Engineer: An arginine on one of the target's helices meets aromatic, aliphatic and acidic side chains from our 79-residue minibinder. The target is a TonB C-terminal domain-containing protein from Chromobacteriaceae.

Target sequence: MRKTKWLAGLLAAGMAAGAVAAGCSHQEAPDYPLKALRDEVGGVVKVMFQTRADGTVAGIQSADWRQIPPQYRSGFRYEINKALREYRCTPGASLTQEFAFRMEEE

Starting binder: MTPLELFLYILARAPDMTDKEFEEESQKLFDLFDAELLEVFNRTDLSEEEKERRKDAIEKEEERFQEALMDEHYRGKRR

The predicted pose of the binder on its target:
């Protein structure tokens, strides 16, 4: 049975995992925003976030939304923030993560 | 202008906007909510738990607004 959740995984997961491997011991893939999925909207979002003293994510500091049409950006931000709540990373750091949201083609 | 005021302004005009105009207005609303999230992030009088609760509420409100705007703008335009 094919899963309806697209692999909102890390585009170039190897490359992003390399950058995150320098900074995070645990990470979570965001869910695909349902409205964007239905409307076939996707793209890559590059996020800079800060970590707290305990290694959890304090919040997104900035993000590159250029590939996502403006009306869909809030849904992606919500799912990314939800996933980031599960991250465990280098304490007190500024880190970058790419999130790729792609429609499954096969 | 508050996010609610901008939301109501866009909502009233959404059926008549071009897609480009709608995208521009949606970005303005997104930016206003970013400013609210930043304000919560910068509060020094709130616990981290309270900050997370407020951020979640702000994000959910924005999602409801943007979804309603898209529904209104695209109602008669998508086939």
């Amino acid at each position: 049975m094919r899963k309806t959740k697209w692999l909102a995984g890390l585009l170039a997961a190897g490359m992003a995992a390399g950058a995150v491997a320098a900074g995070c011991s645990h990470q979570e893939a965001p869910d695909y925003p349902l409205k964007a999925l239905r409307d076939e909207v996707g793209g890559v979002v590059k996020v800079m976030f800060q970590t707290r003293a305990d290694g959890t994510v304090a919040g997104i500091q900035s993000a590159d939304w250029r590939q996502i049409p403006p009306q869909y950006r809030s849904g992606f931000r919500y799912e990314i923030n939800k996933a980031l709540r599960e991250y465990r990373c280098t304490p007190g750091a500024s880190l970058t993560q790419e999130f790729a949201f792609r429609m499954e083609e096969e | 202008m508050t996010p609610l005021e901008l939301f109501l302004y866009i909502l009233a005009r959404a059926p008549d906007m071009t897609d480009k105009e709608f995208e521009e207005e949606s970005q303005k609303l997104f930016d206003l909510f970013d400013a609210e999230l930043l304000e919560v992030f910068n509060r020094t009088d709130l616990s981290e738990e309270e900050k997370e609760r407020r951020k979640d509420a702000i994000e959910k409100e924005e999602e409801r607004f943007q979804e309603a705007l898209m529904d209104e703008h695209y109602r008669g335009k998508r086939r």

Analyst: That arginine is R77, and the binder's second and third helices lie against the surface around it. Every structure and binding effect here is computed, not measured.

Engineer: The first design is F30Y/K60I. Binder F30 rests against target W65, R73, S74 and R77, while binder K60 only grazes target Y78. What is the expected outcome?

Analyst: Probably diminished binding. Y30 keeps those neighbours and adds hydrogen bonds to target W65 and R77, I60 has no lasting contact, and binder M70 leaves target K35. The new bonds may not repay the cost of taking a hydroxyl out of water, though either mutation could be responsible.

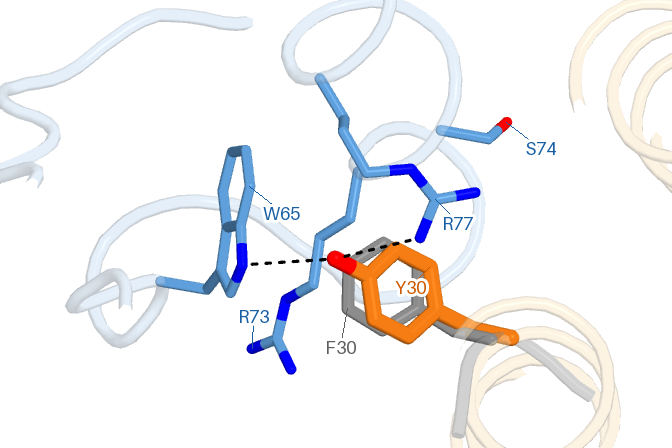
F30Y is shown with the old side chain in gray, the new one in orange, and target W65, R73, S74 and R77 in blue. The close-ups each come from a single predicted structure, whose polar contacts are dashed; the text follows the consensus of the predictions, so the two can differ.

Engineer: Binder Q27 touches target P70 and hydrogen-bonds to R73, and binder L37 leans on target R77. Is Q27M/L37Y a gain or a loss?

Analyst: A large predicted loss. M27 lies against target P70 and R73 without the hydrogen bond, and Y37 trades R77 for a bond to the backbone of target I60. Binder F41 picks up target Q61, but F30 loses target S74 and binder Y74 loses its bond to target Q71, suggesting a disturbed fit across the interface.

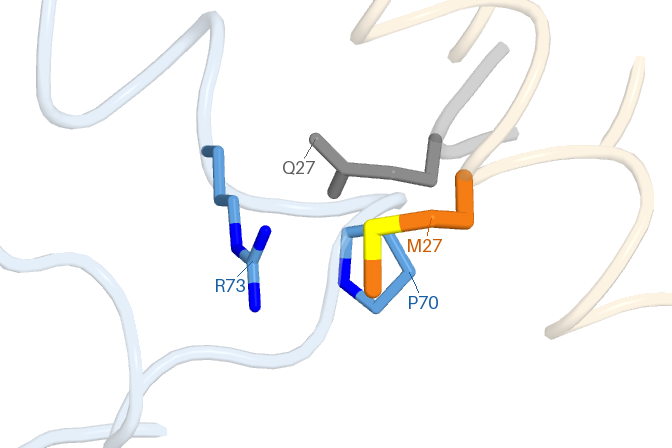
Q27M is shown beside target P70 and R73.

Engineer: F30E/E62Q replaces the ring at 30 along with binder E62, which touches target S74 and forms a salt bridge with R77. Is it true that this would impair recognition?

Analyst: True, it is predicted to be severely impaired. No reliable pose emerges. A carboxylate is probably a poor substitute for a ring lying against tryptophan, and neutral glutamine cannot keep the salt bridge.

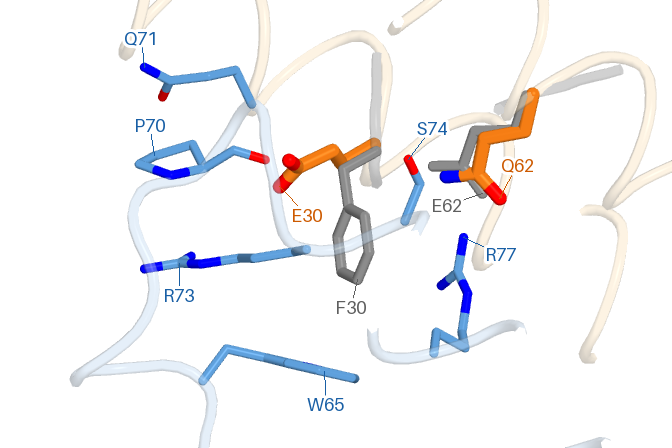
F30E/E62Q is laid onto the earlier design's pose, with target W65, P70, Q71, R73, S74 and R77.

Engineer: Binder E23 touches target P70, and binder D34 pairs with target R77. Which binds more strongly, E23M/D34L or the best design so far?

Analyst: The best design so far, still the starting one, by a wide predicted margin. The variant cannot be placed with confidence. Leucine offers arginine no countercharge, a plausible cause, although M23 may contribute.

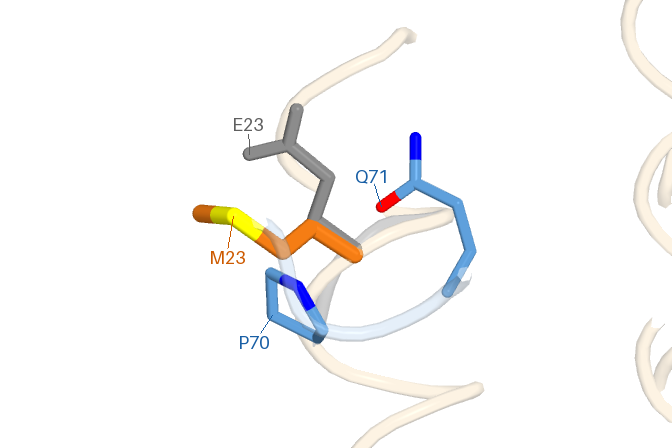
E23M is overlaid on the earlier design's pose, near target P70 and Q71.

Engineer: Binder M70 nestles against target K35, Q71 and Y72, and binder D71 forms a salt bridge with that lysine. Is binding lost with M70V/D71E?

Analyst: Yes, predicted binding declines sharply. V70 reaches only target Q71, and binder E71 holds no steady contact. Valine seems too short to replace methionine, and keeping the negative charge next door does not preserve the bridge here.

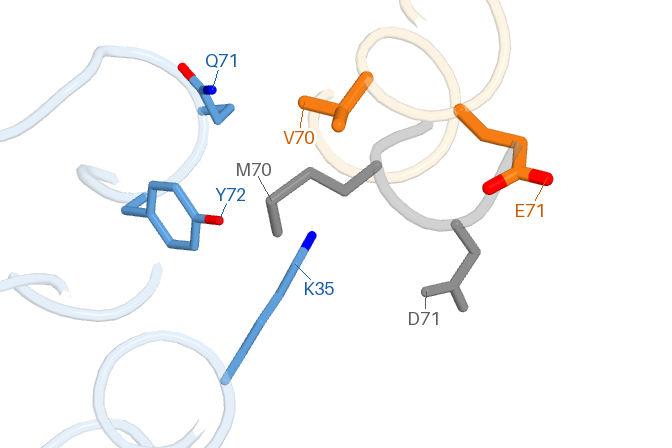
M70V/D71E appears with target K35, Q71 and Y72.

Engineer: Q27Y/F41L changes the glutamine beside target P70 and R73, plus binder F41, which sits on target A58. What should we expect?

Analyst: Probably weaker binding, in a different pose. Y27 now meets target G75 and Y78 and hydrogen-bonds to E79, while L41 lands on target P70. The original arrangement may be less favorable without the amide or the ring, but the move obscures each mutation's share.

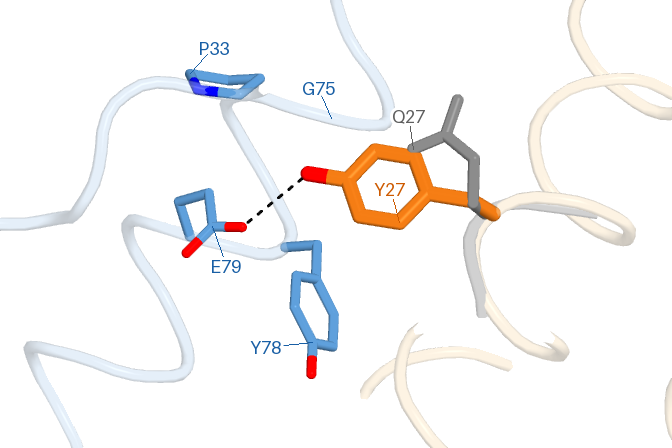
Q27Y is shown with the old binder laid onto the new pose, among target P33, G75, Y78 and E79.

Engineer: F41L/E48P again replaces the ring on target A58, and also binder E48, which pairs with target R52. Gain or loss, in your view?

Analyst: Seemingly a heavy loss, with no dependable pose predicted. Proline removes the charge and may distort the third helix. Both designs containing F41L fare worse, but neither tests it alone.

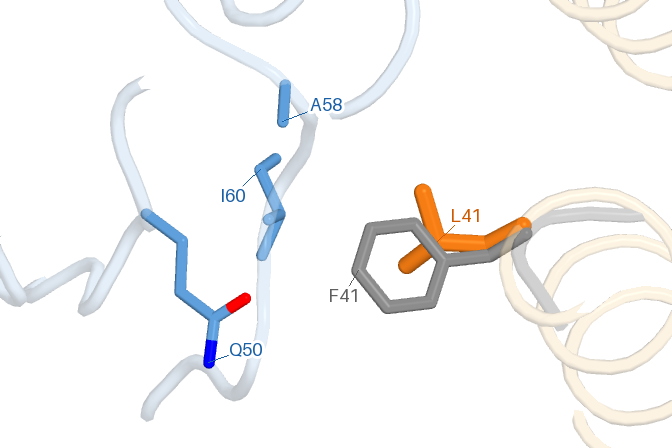
F41L is superposed on the earlier design's pose, with target Q50, A58 and I60.

Engineer: F30E/K60A alters the ring against target W65, R73, S74 and R77 and the lysine that brushes target Y78. Suppose I say recognition would suffer. True?

Analyst: True, it is expected to suffer greatly, and the binder's placement is uncertain. Since K60 makes so little contact, I suspect the acid at 30, which this design shares with F30E/E62Q.

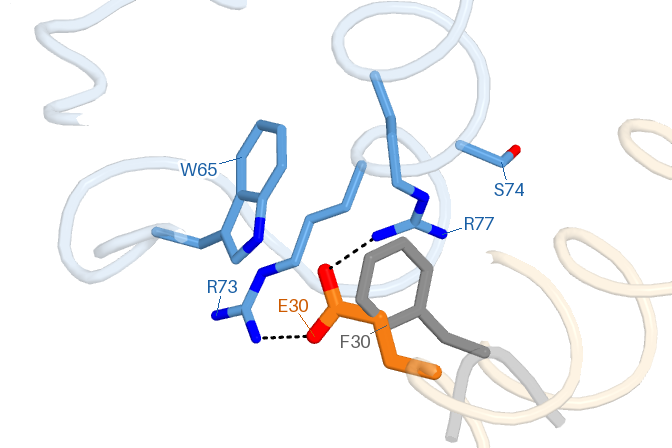
F30E is drawn with target W65, R73, S74 and R77.

Engineer: E48Q/K60R changes the acid paired with target R52 and that same lysine near target Y78. How does it rank against the best design so far?

Analyst: They look equivalent in the predictions, so neither mutation is kept. Q48 lies against target R52 without a salt bridge, and R60 still only skims Y78. The charge at 48 may be dispensable because binder E52 also pairs with target R52.

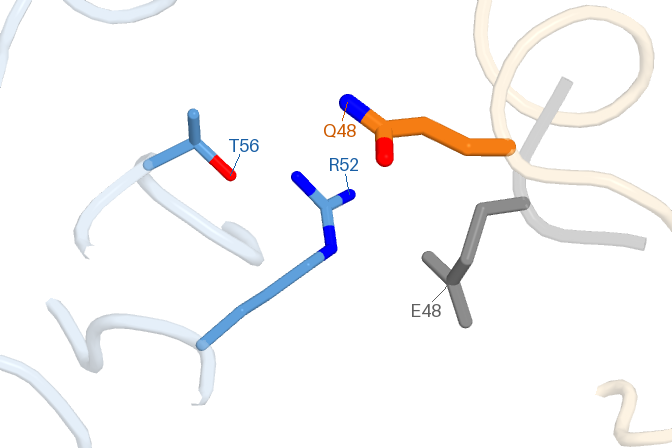
E48Q is shown next to target R52 and T56.

Engineer: Binder L37 rests on target R77, and binder Y74 hydrogen-bonds to target Q71. Does L37R/Y74W lose binding?

Analyst: Yes, modelled binding falls steeply, leaving no trustworthy pose. An arginine at 37 could repel target R77. Tryptophan also adds bulk at 74, and the two effects cannot be separated.

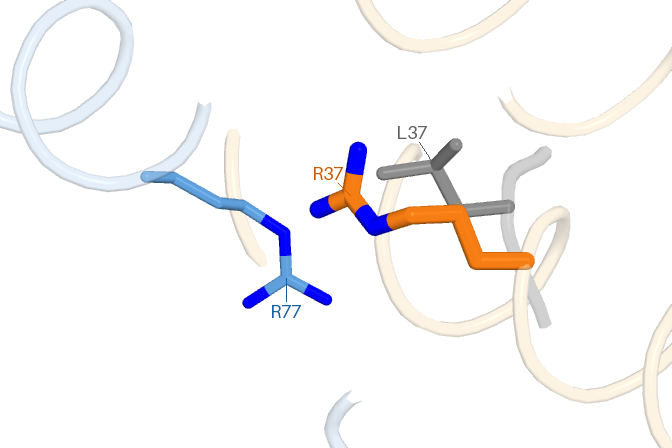
L37R is laid onto the earlier design's pose beside target R77.

Engineer: E23Y/D34W puts rings in place of the glutamate on target P70 and the aspartate paired with target R77. What is the likely outcome?

Analyst: Much weaker predicted binding. Y23 touches target P70 and Q71, and W34 spreads over target I60, S62, W65 and R77. The broader contact apparently fails to make up for the missing salt bridge. That fits E23M/D34L too, although both designs also remove E23.

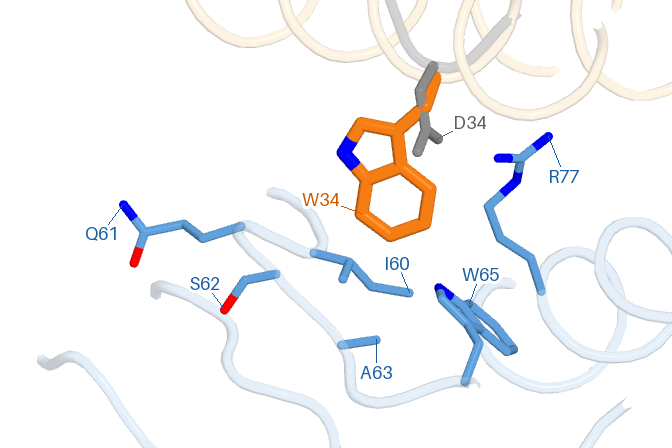
D34W appears among target I60, Q61, S62, A63, W65 and R77.

Engineer: Binder E62 meets target S74 and R77, and binder D71 pairs with target K35. Would you call E62N/D71E a gain or a loss?

Analyst: A large computed loss, without a convincing pose. Asparagine takes away a charge facing R77, and the longer acid at 71 may be poorly placed for K35. The design could therefore be weakening both regions.

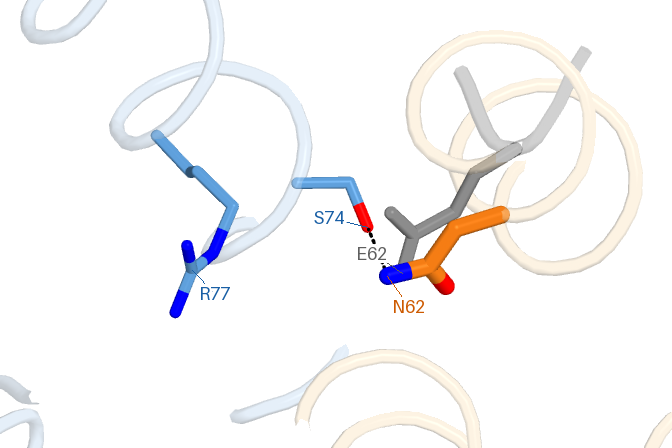
E62N is overlaid on the earlier design's pose, with target S74 and R77.

Engineer: Binder E63 makes only glancing contact with target S74, G75 and Y78, while binder Y74 has its hydrogen bond to target Q71. E63K/Y74E would impair recognition: true?

Analyst: Not true; recognition is predicted to improve greatly. This becomes the best design so far, and both mutations carry forward. K63 settles against target Y78, binder Q66 gains contact with target Q71, and binder E74 has no stable partner. Lysine's long chain and positive tip suit an aromatic ring, which may explain the gain, but neither mutation can take sole credit.

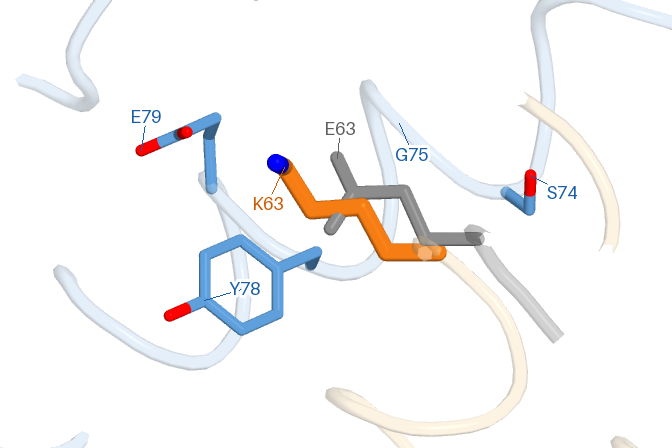
E63K is shown with target S74, G75, Y78 and E79.

Engineer: In that design, binder F30 keeps its neighbours and has a backbone hydrogen bond with target R77, and binder K63 lies on target Y78. Which is stronger, that design or its F30I/K63E variant?

Analyst: The best design so far is predicted to bind far more strongly. The variant adopts another pose, with I30 against target S74, G75 and Y78, a backbone hydrogen bond to S74, and E63 on target I60. The ring and the lysine may help set the binder's position, but this paired change isolates neither.

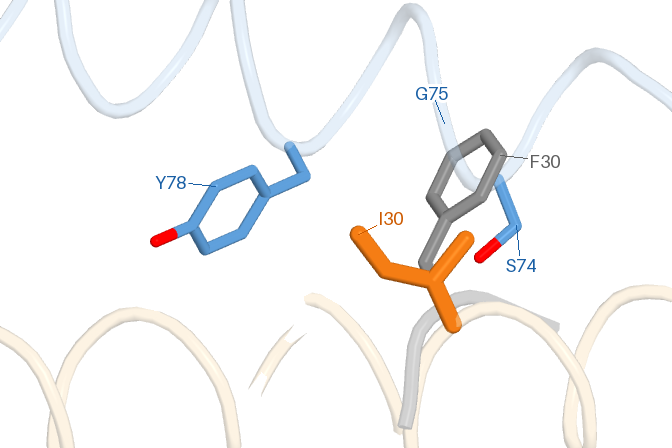
F30I is drawn with the old binder laid onto the new pose, beside target S74, G75 and Y78.

Engineer: Binder E59 touches and hydrogen-bonds to target N81 and pairs with R85. Binder E62 touches target S74 and pairs with R77. Is binding lost with E59N/E62D?

Analyst: No, the prediction is a gain, and both mutations join the best design so far. D62 keeps its contacts and adds a hydrogen bond to target S74, while N59 still touches target N81. Target R85 now pairs with binder D56 instead of binder E52 and E59. The shorter acid at 62 may fit better while retaining its charge, though the rearrangement around R85 could matter too.

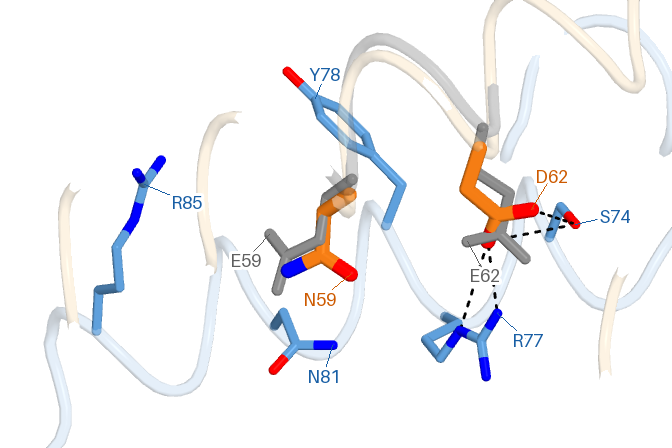
E59N/E62D appears with target S74, R77, Y78, N81 and R85.

Engineer: Binder F22 rests on target Q71, and binder N59 on target N81. What is expected of F22Y/N59G?

Analyst: Probably unchanged binding, so the mutations are not kept. Y22 stays on target Q71, G59 just grazes target Y78, and binder Q66 loses target Q71. The contacts do not explain why those losses cost so little.

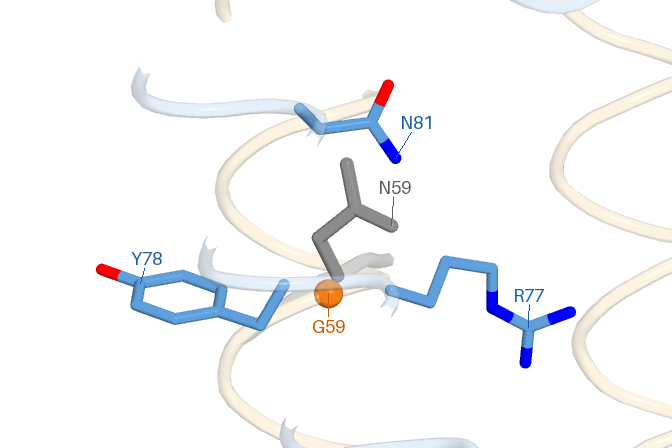
N59G is shown near target R77, Y78 and N81.

Engineer: Which design is best overall?

Analyst: The one carrying E59N/E62D/E63K/Y74E. It is predicted to bind far better than the start, with a confidently modelled interface.

Final binder: MTPLELFLYILARAPDMTDKEFEEESQKLFDLFDAELLEVFNRTDLSEEEKERRKDAINKEDKRFQEALMDEHERGKRR

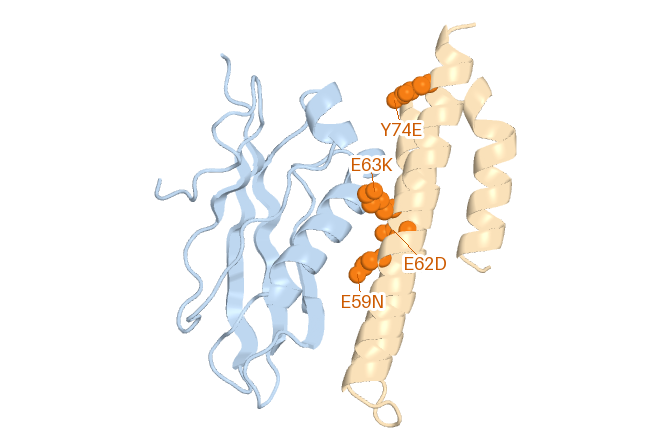
The whole final complex shows the target in pale blue, the binder in pale orange, and side chains that differ from the start as orange spheres.

Engineer: What does this target want from a binder?

Analyst: The mutations all come in pairs, so preferences at single positions are inferences. Around target R77, the predictions favor phenylalanine at binder position 30, leucine at 37, and short acids at 34 and 62. They also favor lysine at 63 against target Y78, in company with glutamate at 74, although that acid ends up near the like charge of target D39.

Further out, they favor keeping binder Q27 to hydrogen-bond with target R73, the ring of F41 against target Q50, A58 and G59, and long, flexible M70 with short, acidic D71 by target K35. Binder acids also face target R52 and R85. Binder positions 22, 48, 59 and 60 tolerate some substitutions.

The predictions disfavor designs that replace F30, even with tyrosine, remove an acid facing target R77, put arginine or tyrosine at 37, or introduce proline at 48. Larger side chains and extra contacts are no guarantee of better predicted binding when the matching charge or fit is given up.